Nanobody substitutions at the surface of a phage tail terminator protein

A tryptophan on a loop beside a helix was the most distinctive residue of this site on the phage tail terminator protein from Alteromonadales. The binder was a nanobody, and numbering ran sequentially along each chain, with no antibody scheme. All structures were predicted by computer, and all outcomes were calculated from their interfaces rather than measured.

Target sequence: MNYLALGELLISRLTDITEFIDVLSGEQLSKVTEENLSTPAAHVVYLGDAIDKTAQGGVISKIKQRWMVVIAVQTFDSRDAQQEAGELMGKVFEQLQGWKPAPEFTNLHRESAGTPPLYKNGYGYFPLLFTTHMTIKGKRT

Starting nanobody: QVQLVETGGGLVQPGGSLRLSCTASGFTFSRRVMTWYRQAPGKQRELVAVIYYSGRYTNYTDSVRGRFTISRDNTKNMVYLQMNSLKPEDTAVYYCNVYQSSSWGQGTQVTVSS

Here is the predicted structure of the unmutated complex.
Amino acid sequence: MNYLALGELLISRLTDITEFIDVLSGEQLSKVTEENLSTPAAHVVYLGDAIDKTAQGGVISKIKQRWMVVIAVQTFDSRDAQQEAGELMGKVFEQLQGWKPAPEFTNLHRESAGTPPLYKNGYGYFPLLFTTHMTIKGKRT
Amino acid sequence: QVQLVETGGGLVQPGGSLRLSCTASGFTFSRRVMTWYRQAPGKQRELVAVIYYSGRYTNYTDSVRGRFTISRDNTKNMVYLQMNSLKPEDTAVYYCNVYQSSSWGQGTQVTVSS
């Protein structure tokens, strides 16, 4: 089982939004500089998990995973950057809210991102938080 | 426009092998999770195999696990399904697609004689 398989599923799903020039992983986001960022873009970032419940002496865990989609747009060439970001956010919500990625995951739920948009060096970054649950079963032996 | 062309189907005896190919165009293939589905007469289309865009992770429906192998070539925009130890119940039209997409090609017929 690939515990982070949702990352590739998210990138594949968001590629349906043709307005994005690129859809990138979180590792790629950490390597991006303003000189090599093509926009509009979406970045898929794993933010960690939380343990909701355990059962059977800890053999079974119900896990909540947190995934962020960061929408990046240029701000220096258009007075419509906020409108562009808003339209892209709507398309992302349509694709992901309530989406069942694969049998091992529950439907995605949108949650408040907990961070505001970031504006830096002619770019705007708009974070969107999604969560899903899965059940992990350990081996005693 | 999305286009998916499946080839390699045919008539084969039980225990035989076939290799299906899928040529994809009109989308960013190298970033898509790709699948093979099949549809037997009078039945709903069912997922057979999935391959993630890195090519390192695959999954299969239970009835084909160990007999079928999905693979891809991102430089050629192609997906493959190697089908070994074929059984009459594998008779179906086989389709490739982007995972959970509603855009379908014509498929390729696989018939396993009983």

In the starting model, CDR1 and CDR2 lay along the target helix from A5 to D16, with CDR1 also reaching the target strand at D22 and V23. CDR3 met the target loop bearing the tryptophan, W99. Each mutant was made from, and compared with, the best design so far, called the template.

1. Y53E+Y57K was disfavored by the calculation. In the template's CDR2, Y53 lay against target E8 and I11, with a backbone hydrogen bond to E8, and binder Y57 rested on target N2. The mutant could not be placed reliably. A glutamate beside target E8 may have been repelled, but the two substitutions were not tested separately.

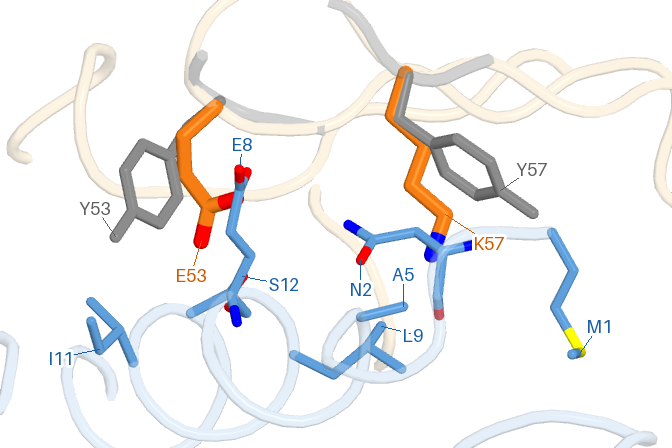
Y53E+Y57K overlaid on the template pose near target N2, E8 and I11, with old side chains gray, new ones orange and target residues blue. In every panel, a dashed line is a polar contact in that particular model; some don't hold up in repeat predictions, and the text doesn't count them.

2. Y99K in CDR3 weakened predicted binding. The tyrosine had covered target L9 and P101 and hydrogen-bonded to the P101 backbone, whereas the lysine mutant had no dependable pose. A leucine and a proline offer a largely nonpolar surface, which probably suited a ring better than a flexible, charged chain.

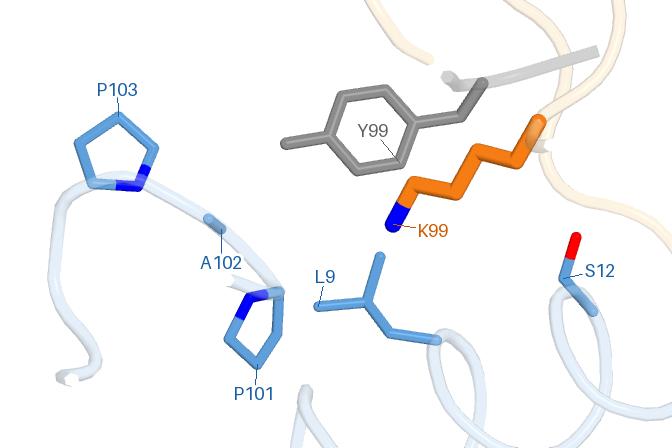
Y99K overlaid on the template pose beside target L9 and P101.

3. With R32S in CDR1, predicted binding was weaker. The arginine had made a hydrogen bond to the backbone of target S12, lain across T15 and formed a salt bridge with D16. The mutant's position was uncertain, and serine presumably lacked both the reach and the charge to replace those contacts.

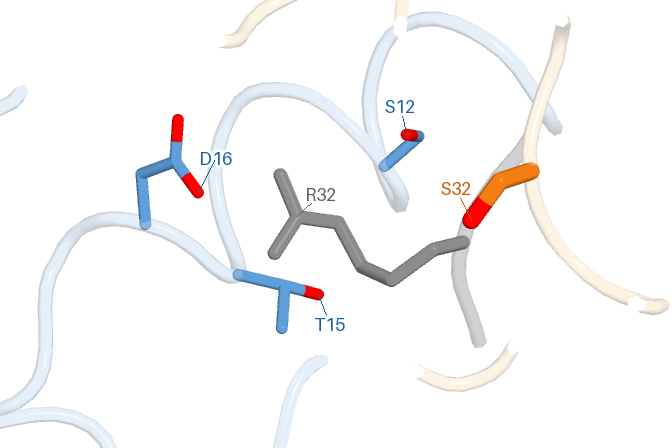
R32S with target S12, T15 and D16.

4. Q100A in CDR3 was disfavored by the calculation. The glutamine had leaned on target W99 and hydrogen-bonded both to it and to the backbone of target K100. No convincing complex emerged with alanine, suggesting that the amide helped tie CDR3 to this loop.

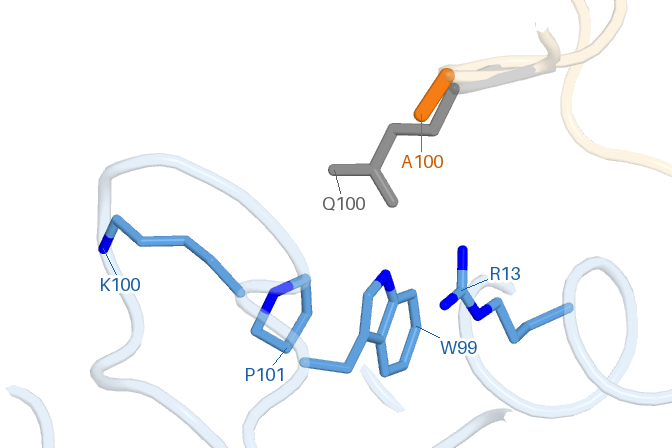
Q100A overlaid on the template pose near target W99, K100 and P101.

5. T28R in CDR1 strengthened predicted binding. Threonine had only grazed target T15, while arginine packed against it and donated a hydrogen bond to the backbone of target I21. The gain plausibly came from length, which brought a donor within reach of the loop beyond the helix. This mutant became the template.

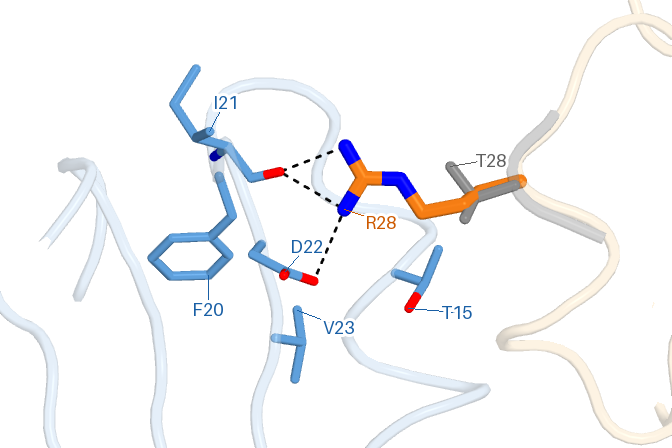
T28R with target T15, F20 and I21.

6. V98Y in CDR3 made predicted binding much weaker. The valine had scarcely met target S12, yet the tyrosine mutant could not be positioned with confidence. So slight a contact did not explain the loss, though the larger ring may have crowded the interface or distorted CDR3.

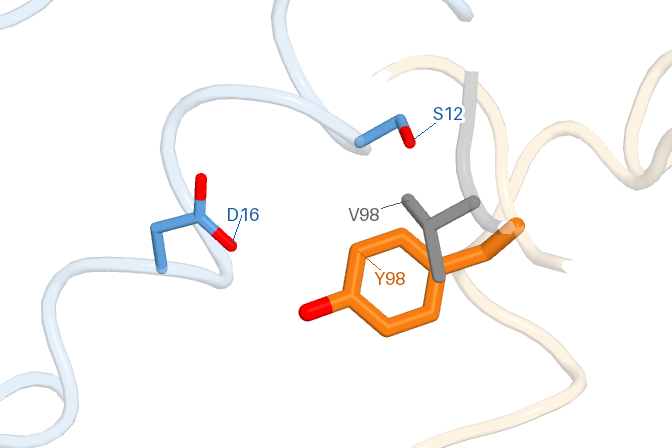
V98Y with target S12 and D16.

7. R32N was strongly disfavored by the calculation. In this template, the arginine packed against target S12 and T15, hydrogen-bonded to the side chain and backbone of S12, and paired with D16. Asparagine left no reliable binding mode. It can form hydrogen bonds, but it is short and neutral, so polarity alone appeared insufficient.

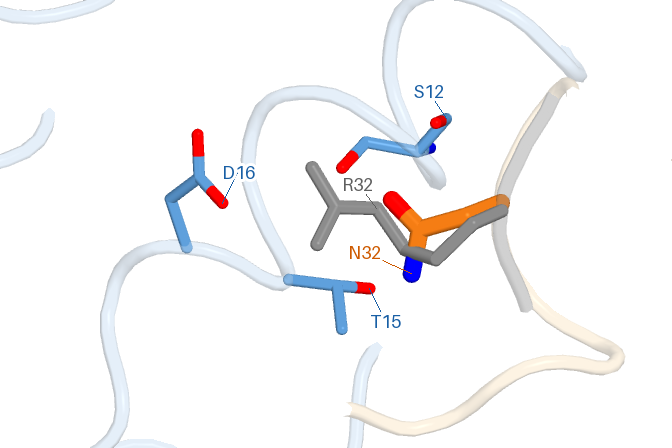
R32N overlaid on the template pose beside target S12, T15 and D16.

8. For S54Y+Y99S, predicted binding was far weaker. Binder S54 in CDR2 had hydrogen-bonded to target E8 through side chain and backbone, and binder Y99 had linked target L9 to the P101 backbone. The mutant's pose was unresolved. Losing the CDR3 ring was a plausible cause, given Y99K, but added bulk at binder position 54 could also have contributed.

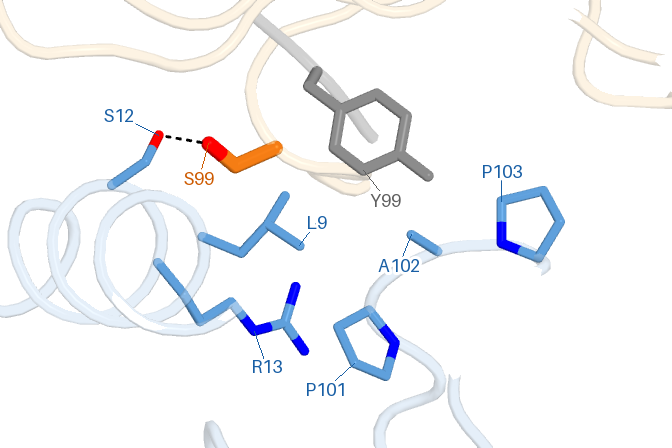
The Y99S substitution with target L9, S12 and P101.

9. Y52H in CDR2 sharply weakened predicted binding. The tyrosine had spread over target A5, E8 and L9, about one turn of the helix, and the mutant found no trustworthy placement. Histidine is also aromatic, but its smaller, more polar ring probably covered this patch poorly.

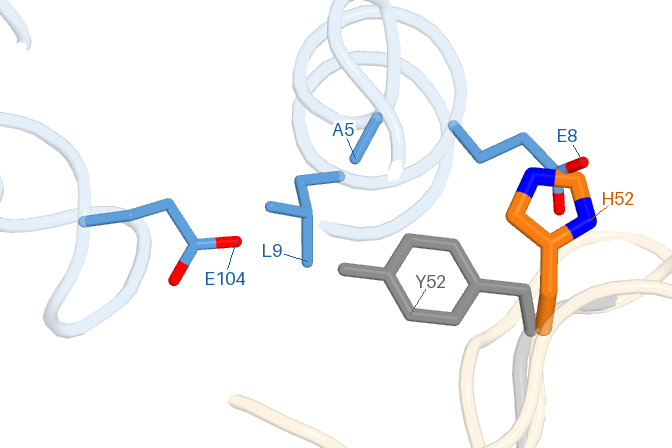
Y52H overlaid on the template pose against target A5, E8 and L9.

10. R32M+Y57H was heavily disfavored by the calculation. Binder R32 had engaged target S12, T15 and D16, and binder Y57 had touched target N2, but the new model was too uncertain to assign contacts. Methionine retains much of arginine's length without its charge or hydrogen-bond donors. That loss may have mattered, although the histidine's share remained unknown.

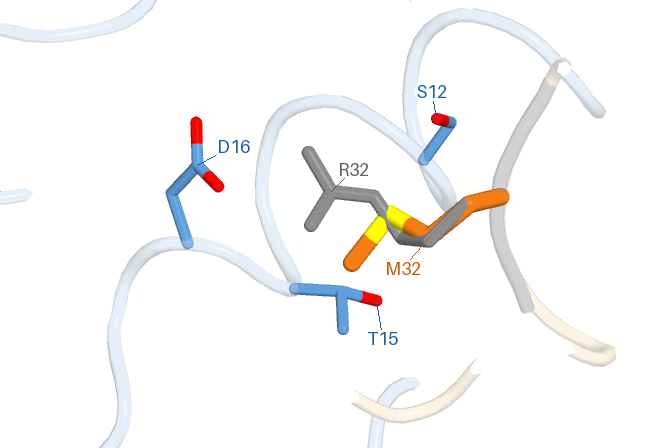
The R32M substitution overlaid on the template pose near target S12, T15 and D16.

11. R32Y gave much weaker predicted binding. The arginine's network with target S12, T15 and D16 gave way to a poorly defined complex. Tyrosine offered bulk and a hydroxyl but could not form a salt bridge, which again pointed to a need for positive charge near target D16.

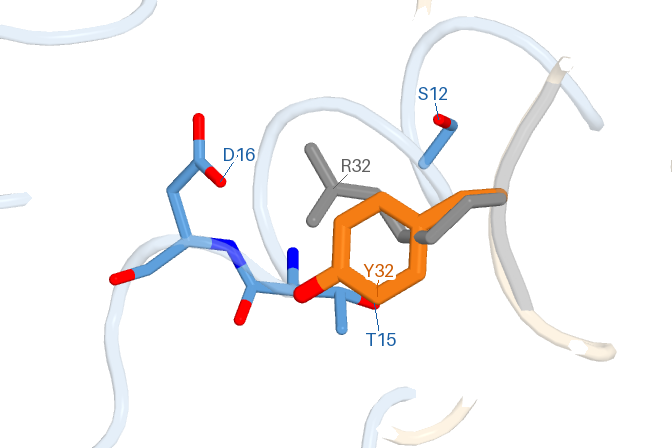
R32Y overlaid on the template pose alongside target S12, T15 and D16.

12. R31Y+Y53L was strongly favored by the calculation. In CDR1, R31 had contacted target T15 and formed a salt bridge with D22. The tyrosine instead hydrogen-bonded to D22 and lay across target I11, T15, D22 and V23. In CDR2, leucine preserved the packing against target E8 and I11 and the backbone hydrogen bond to E8, while neighboring binder S54 lost its hydrogen bonds to that glutamate. Broader packing between helix and strand may have outweighed the lost polar contacts, but neither substitution was tested alone. Both were carried forward, with R28, in the new template.

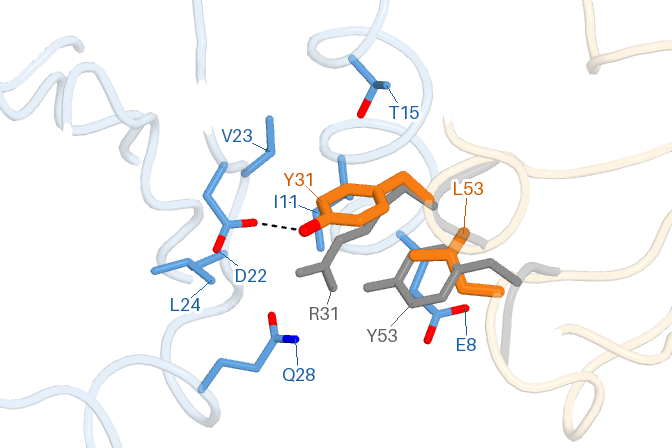
R31Y+Y53L with target E8, I11, T15, D22 and V23.

13. After L53H, predicted binding was far weaker. Histidine made the same contacts with target E8 and I11 as leucine had, although binder R32 lost its hydrogen bond to the side chain of target S12. The local contacts therefore did not account for the drop. Perhaps a polar imidazole was a poorer partner for target I11 than either leucine or tyrosine.

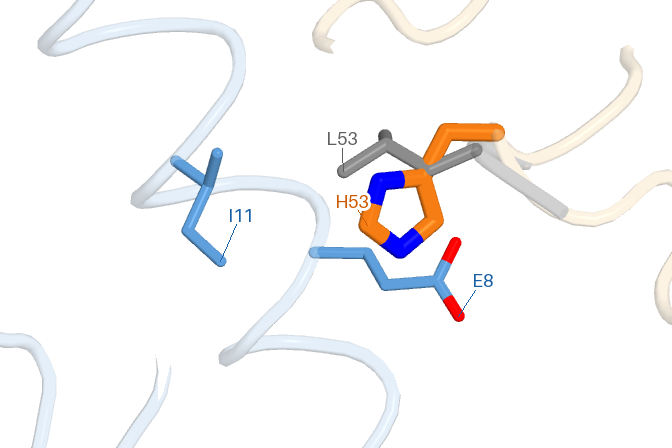
L53H with target E8 and I11.

14. R32H+S54L was strongly disfavored by the calculation. Histidine kept a hydrogen bond to target S12 and the packing against T15, but lost arginine's other S12 contacts and the salt bridge to D16. Binder residue 54 merely brushed target E8, whether serine or leucine. The contacts thus implicated R32H, in line with the earlier substitutions there, without excluding an effect of S54L.

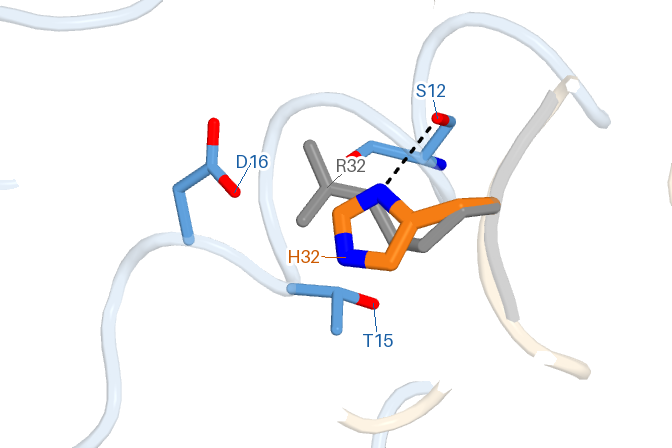
The R32H substitution with target S12, T15 and D16.

15. V33S in CDR1 left predicted binding much weaker. The valine had nestled against target L9 and S12, with its backbone hydrogen-bonded to S12, and the mutant had no credible pose. Serine could in principle make the same backbone bond, so lost nonpolar packing was the likelier explanation.

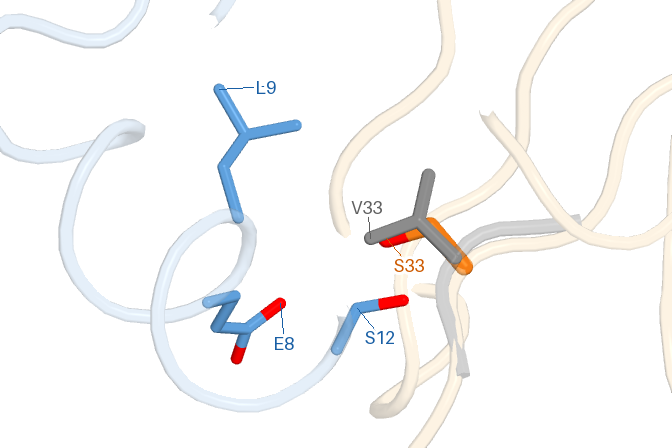
V33S overlaid on the template pose near target E8, L9 and S12.

The best design overall was mutant 12, which carried T28R+R31Y+Y53L. Its predicted binding was far stronger than that of the starting nanobody, and its interface was modelled with confidence.

Final nanobody: QVQLVETGGGLVQPGGSLRLSCTASGFRFSYRVMTWYRQAPGKQRELVAVIYLSGRYTNYTDSVRGRFTISRDNTKNMVYLQMNSLKPEDTAVYYCNVYQSSSWGQGTQVTVSS

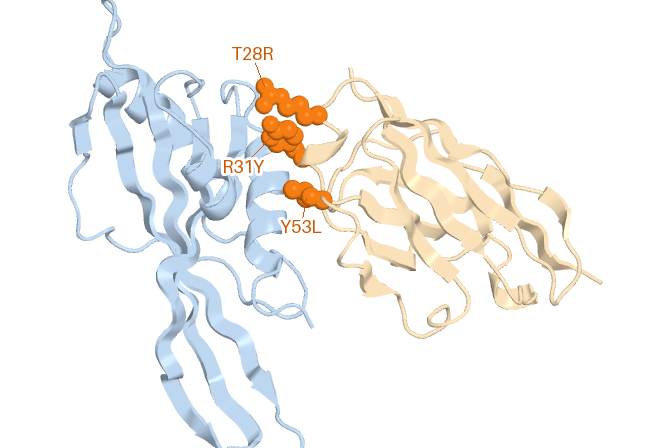
The whole final complex, with the target pale blue, the binder pale orange and the side chains of T28R+R31Y+Y53L as orange spheres.

The predictions favored a binder that covered the target helix with nonpolar side chains and secured the edges with polar ones. Binder V33, Y52 and L53 supplied that cover around target L9 and I11. Arginine was preferred at binder position 32, where it joined target S12, T15 and D16, and at binder position 28, where it ultimately reached the backbone of target F20 and I21. Binder Y31, favored together with L53, spanned helix and strand. In CDR3, the calculation preferred tyrosine at 99 against target L9 and P101, and glutamine at 100 against target W99 and K100.

The predictions argued against replacing binder R32 with any of the neutral residues tried, making binder positions 33, 52 or 53 more polar, removing the Y99 ring or Q100 amide, and putting a bulky ring at 98. Binder S54 and Y57 were changed only alongside other residues, so their individual requirements remained open.